# Substitutions in a minibinder against a Roadblock/LC7 protein

The target is a Roadblock/LC7 domain-containing protein from Streptomycetaceae.

Target sequence: MDANSFTPEALGLLLANFVGLTNGVEDAVFASLDGLPLASTEADEEKRGHWAALTTSIFHTANRLGPLRGIDEPGRQVIVELGDDSLVMIMSAGEGLPPWHITAGTANVTGCVLGVATSSSADHGVVAFAAQQFVQSISQHLIVPARAKS

Starting binder sequence: MAEYAERIAEATDGKAVVLVYAEHEDGSEFLAFAYRDEETDTAAQIDIFRNEDGTLRVNIMPKGGPPHDAKTINEMVDFLEEELGLDLEAVRQ

All structures and outcomes here are computed rather than measured, and real binding may differ.

## 1. Q45->V and F49->H

Problem: Do Q45->V and F49->H, both in the binder's third strand, reduce binding to the target?

Solution: Yes, predicted binding falls sharply. In the parent sequence, binder Q45 hydrogen-bonds to target N17, and binder F49 rests against target Q140. Valine cannot make that bond, and histidine is more polar than phenylalanine. Either could matter, but the variant cannot be placed reliably on the target. The parent sequence stays.

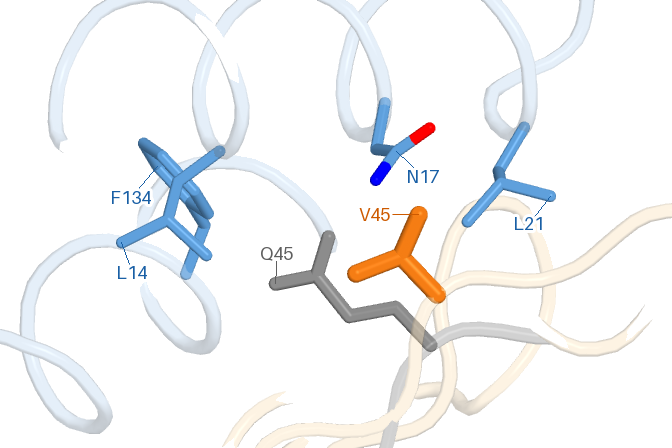
Q45->V laid onto the parent's pose, with the old side chain gray, the new one orange, and target L14, N17, L21 and F134 blue. Here and below, any dashes link polar atoms that lie close in one sampled model; a bond that most other predictions lack is treated as absent in the text.

## 2. H24->Q and R57->P

Problem: Would you expect H24->Q and R57->P to help this binder engage the target?

Solution: No, they are predicted to hinder engagement, and both are dropped. In the first strand, binder Q24 still reaches target H141 but loses histidine's contacts with target V144 and R147. Binder E23 also loses its salt bridge to R147. In the fourth strand, proline removes arginine's hydrogen bond to the target Q136 backbone and may distort the strand. The two substitutions' effects cannot be separated.

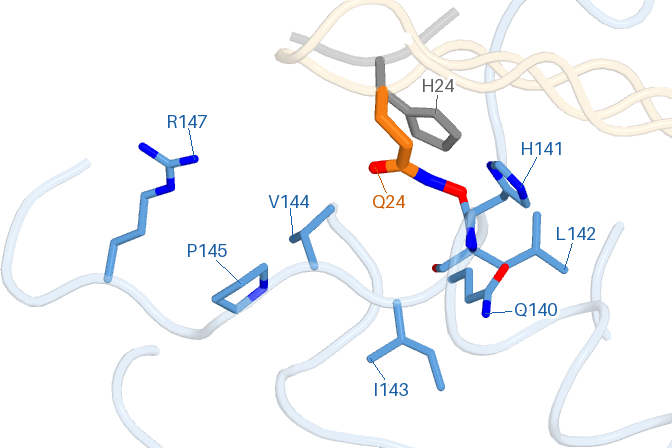
H24->Q near target H141, V144, P145 and R147.

## 3. A2->G and L19->Y

Problem: Can you tell whether A2->G and L19->Y damage the interface?

Solution: Yes, predicted binding suffers, so the parent sequence stands. Binder A2, in the first helix, only grazes target M1, while L19, in the first strand, lies against target L14. The variant has no dependable pose. Glycine might loosen the helix, or the larger tyrosine might fit poorly against the target's leucine.

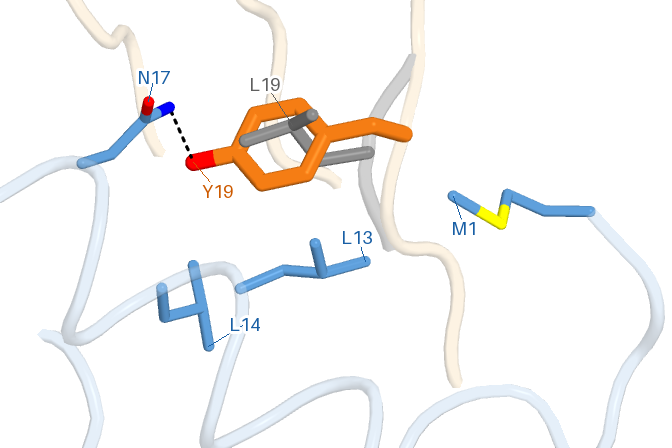
L19->Y near target M1, L13, L14 and N17.

## 4. Y21->F and R57->E

Problem: Do Y21->F and R57->E leave binding unchanged?

Solution: No, predicted binding goes down, and the pair is set aside. In the first strand, binder Y21 touches target M1 and pairs backbones with target N4, whereas F21 bonds through its backbone to target S5. Binder E57 reverses the charge and loses the bond to target Q136, and binder E23 again lets go of target R147. Neither substitution can be blamed alone.

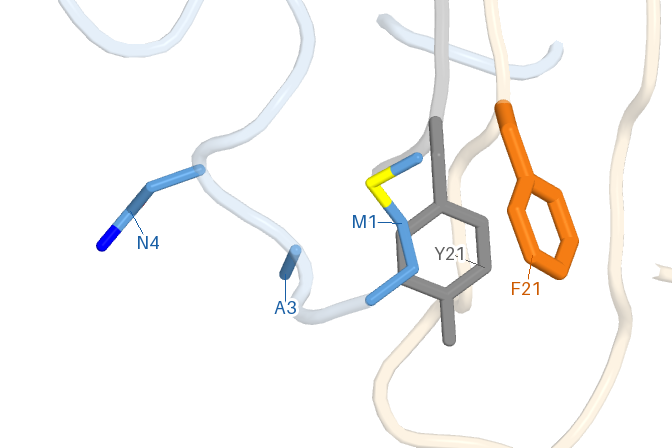
Y21->F near target M1, A3 and N4.

## 5. G27->Y and Q45->Y

Problem: May I ask whether G27->Y and Q45->Y are bad news for binding?

Solution: Yes, the prediction is very bad news, and neither is kept. Binder G27, in the second strand, only brushes target R147, while binder Q45 hydrogen-bonds to target N17. Either new ring could crowd its surroundings, though no reliable pose is available to show it. A second large loss involving Q45 suggests, without proving, that this position is sensitive.

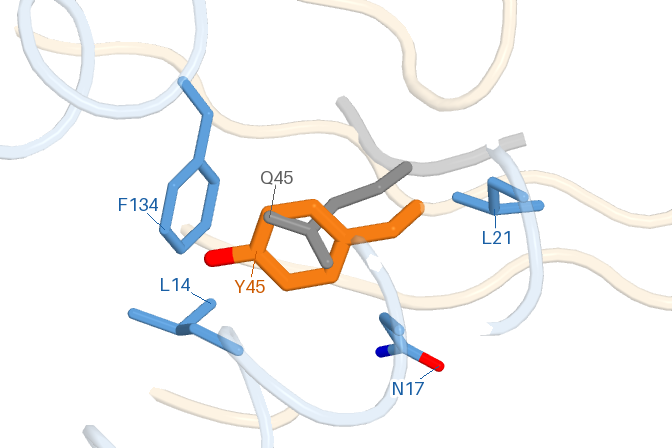
Q45->Y laid onto the parent's pose, near target L14, N17, L21 and F134.

## 6. F30->W

Problem: Does F30->W, in the second strand, reduce binding to the target?

Solution: No, it increases predicted binding, and this variant becomes the parent sequence. Binder F30 leans only on target H141, whereas W30 also reaches target F6, L14 and I138. The larger ring probably covers a hydrophobic patch that phenylalanine cannot span. The gain comes despite losing the salt bridge from binder E23 to target R147, so that bridge appears dispensable here.

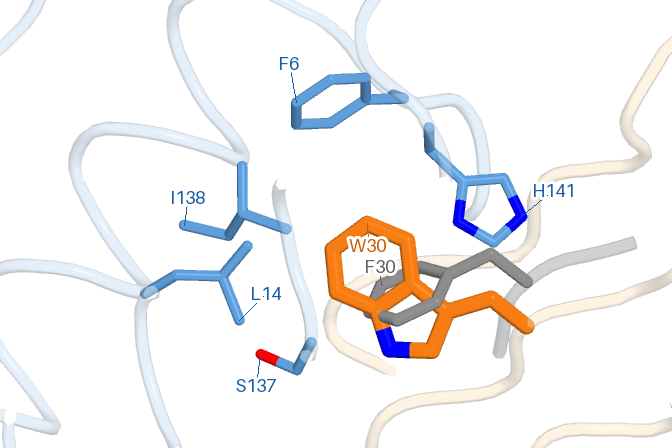
F30->W among target F6, L14, S137, I138 and H141.

## 7. D47->M and P62->A

Problem: Would you expect D47->M and P62->A to help the binder engage the target?

Solution: Yes, they are predicted to help, and both are carried forward. In the third strand, binder D47 scarcely meets target S137, while M47 settles against target F134, S137 and I138. A flexible, nonpolar side chain plausibly suits this largely hydrophobic helix face better than a carboxylate. Binder Q45 also gains contact with target L14. Binder position 62, in the fourth strand, only skims target L21 before and after. The contacts point toward methionine, but this variant does not isolate it.

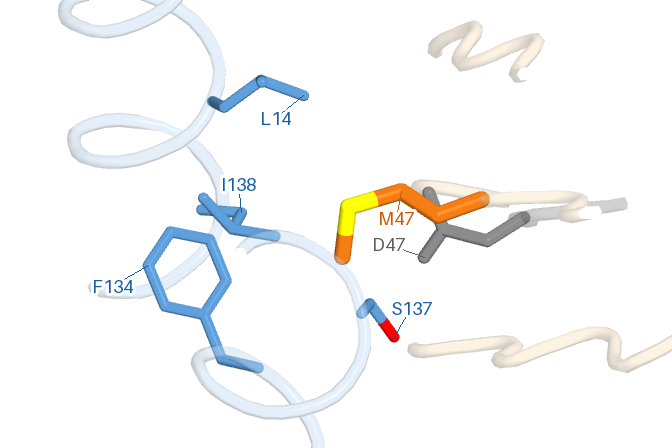
D47->M near target L14, F134, S137 and I138.

## 8. K63->D

Problem: Could you tell me whether K63->D, in a binder loop, damages the interface?

Solution: No, predicted binding holds. Lysine and aspartate both rest on target L21, which suggests that the sign of the charge matters little here. With no clear gain, the parent sequence keeps K63.

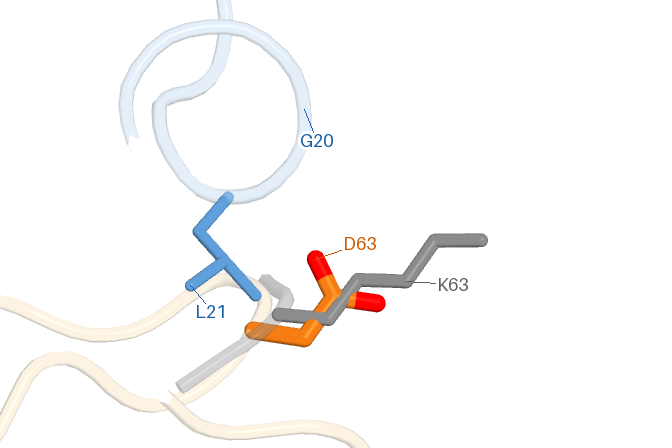
K63->D beside target G20 and L21.

## 9. H24->F

Problem: Does H24->F leave binding unchanged?

Solution: No, predicted binding drops steeply, so H24 stays. Both rings lie against target H141, but only histidine hydrogen-bonds to it. Binder V20 also loses contact with target F6, and binder Q45 loses its bond to the target L14 backbone. An aromatic ring alone seems insufficient: histidine's polar nitrogens and smaller size may help seat the binder.

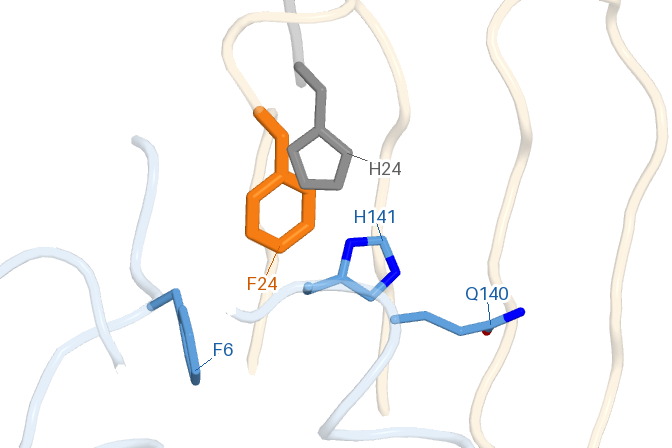
H24->F near target F6, Q140 and H141.

## 10. N59->I and P67->W

Problem: If you don't mind my asking, are N59->I and P67->W bad news for binding?

Solution: Yes, predicted binding is far weaker, and both are discarded. In the fourth strand, binder N59 hydrogen-bonds to target S137, which isoleucine can only touch. In a loop, binder P67 nestles against target F129, A130 and Q133, while tryptophan keeps only A130. The lost bond, the poorer loop fit or both could be responsible.

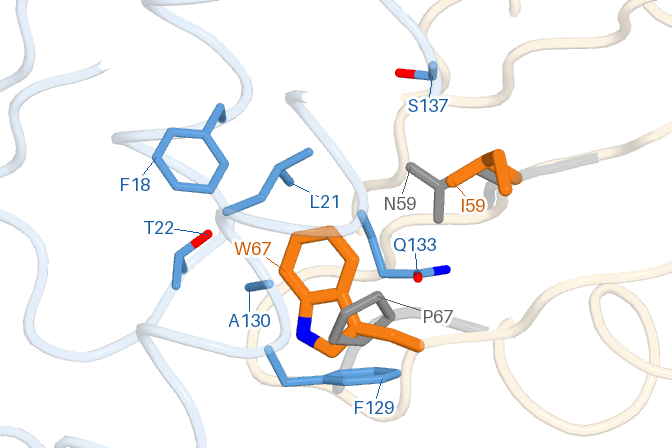
P67->W and N59->I near target F129, A130, Q133 and S137.

## 11. Y21->F and M61->Q

Problem: Do Y21->F and M61->Q reduce binding to the target?

Solution: No, they increase predicted binding, and both enter the parent sequence. Binder F21 keeps tyrosine's contacts with target A3 and S5, adding packing against M1 and a backbone bond with N4. In the fourth strand, binder M61 makes only glancing contact with target F18, L21 and F134, whereas Q61 presses on target L21 and hydrogen-bonds to T22. Its amide may suit this polar edge. Credit remains uncertain, especially as Y21->F also appears in the unfavorable variant 4.

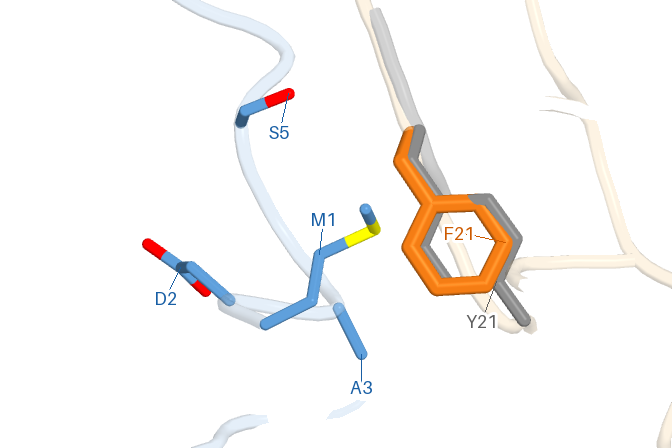
Y21->F near target M1, D2, A3 and S5.

## 12. A22->V

Problem: Would you expect A22->V, in the first strand, to help engagement?

Solution: No, modelled engagement seems unaffected, and A22 stays. Alanine makes a backbone hydrogen bond with target A3, while valine instead touches target F6. The new hydrophobic contact may roughly offset the lost bond.

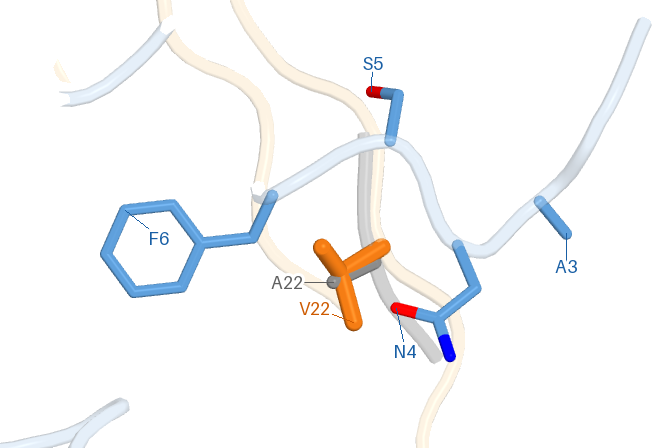
A22->V near target A3, N4, S5 and F6.

## 13. R7->K and F21->W

Problem: Can you say whether R7->K and F21->W damage the interface?

Solution: No, binding is expected to hold, and the parent sequence is unchanged. Binder position 7, in the first helix, has no lasting target contact with either residue. Binder W21 retains target M1, A3 and S5 and adds D2, but loses the backbone bond with N4. Binder R57 also loses a bond to target Q140. These shifts seem to amount to little.

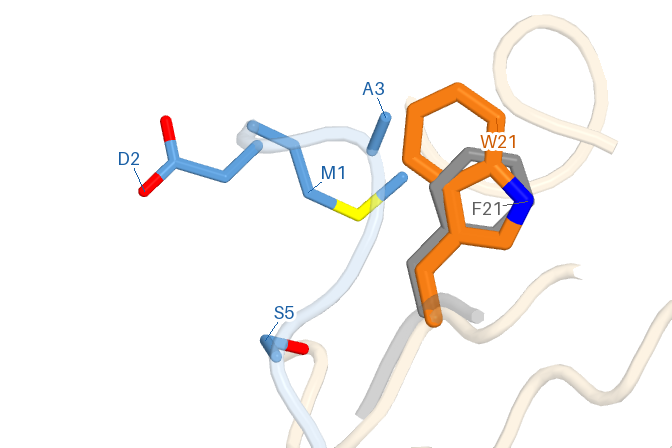
F21->W near target M1, D2, A3 and S5.

## 14. F21->W

Problem: Does F21->W alone leave binding unchanged?

Solution: Yes, predicted binding is about the same, so F21 remains. Here tryptophan gives up the packing against target M1 and A3 but preserves backbone pairing with target N4 and S5. Together with variant 13, this suggests that backbone pairing matters more here than ring size, and that R7->K has little effect.

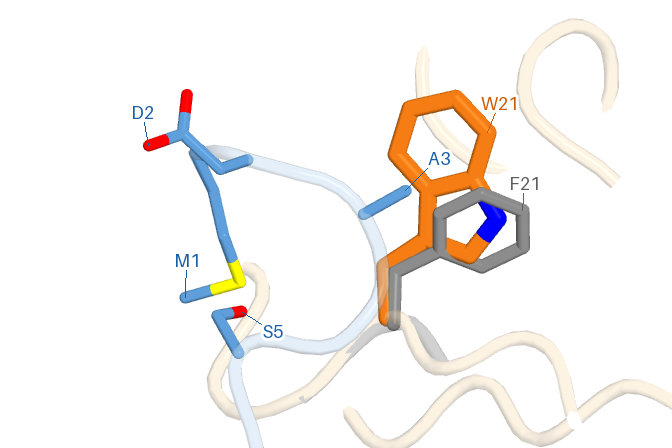
F21->W beside target M1, D2, A3 and S5.

## 15. Q45->L

Problem: May I ask whether Q45->L is bad news for binding?

Solution: Yes, it is bad news for predicted binding, and Q45 is retained. Glutamine lies against target L14 and N17 while hydrogen-bonding to N17 and the L14 backbone. Leucine keeps the packing and adds target F134, but can form neither bond. Binder W30 also loses a hydrogen bond to target H141. This single substitution suggests that the amide matters, consistent with the losses in the valine and tyrosine variants.

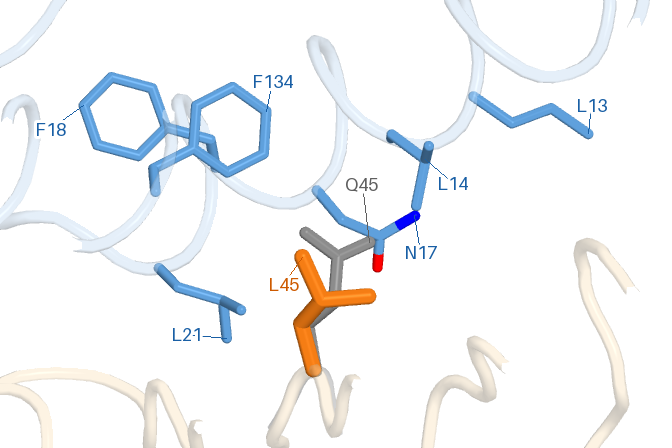
Q45->L near target L14, N17 and F134.

## 16. M47->D and Q61->M

Problem: Do M47->D and Q61->M, which restore two starting residues, reduce binding?

Solution: Yes, they reduce predicted binding, and the parent sequence stands. Binder D47 gives up target F134 and I138 and hardly reaches S137. Binder M61 meets target F18 but loses glutamine's contact with L21 and its bond to T22. This supports M47 and Q61 as a pair, without showing how much each contributes.

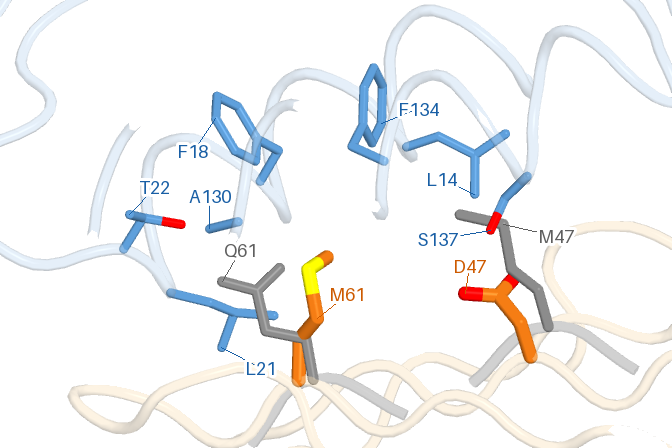
Q61->M and M47->D near target F18, L21, T22, F134 and S137.

## What this target wants from a binder

The best design is variant 11, which carries Y21->F, F30->W, D47->M, M61->Q and P62->A and is predicted to bind far better than the start.

Final binder sequence: MAEYAERIAEATDGKAVVLVFAEHEDGSEWLAFAYRDEETDTAAQIMIFRNEDGTLRVNIQAKGGPPHDAKTINEMVDFLEEELGLDLEAVRQ

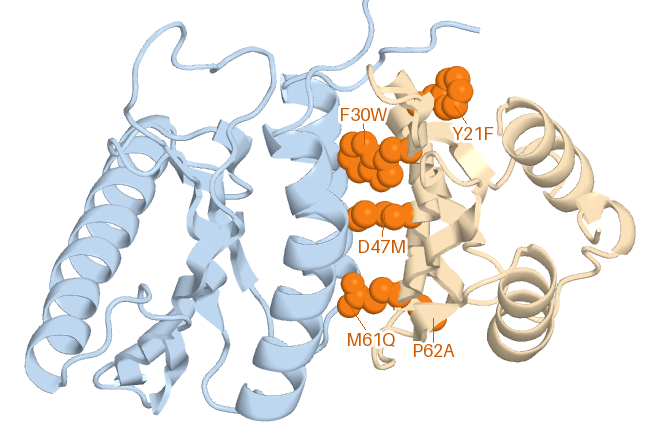
The final complex, with the target pale blue, the binder pale orange, and side chains that differ from the start as orange spheres.

The predictions favor covering the target's hydrophobic surface at F6, L14, F134 and I138 with large nonpolar side chains. Tryptophan at binder position 30 has the clearest support, while methionine at 47 is supported only in combination. Binder L19, V20 and P67 add nonpolar packing.

Around this patch, the predictions favor hydrogen-bonding side chains: binder H24 for target H141, binder Q45 for target N17 and the L14 backbone, and, less certainly, binder Q61 for target T22 and binder N59 for target Q133 and S137. Binder positions 21 to 23 pair with the target's N-terminal backbone, with either phenylalanine or tryptophan tolerated at 21.

They disfavor replacing binder H24 or Q45 with nonpolar residues, even where packing survives. Proline or glutamate at binder position 57, and bulky rings at 19 or 67, also call for caution, though each appears only alongside another substitution. Overall, the predictions favor adding hydrophobic contact where the target offers it while preserving the hydrogen bonds at its edge.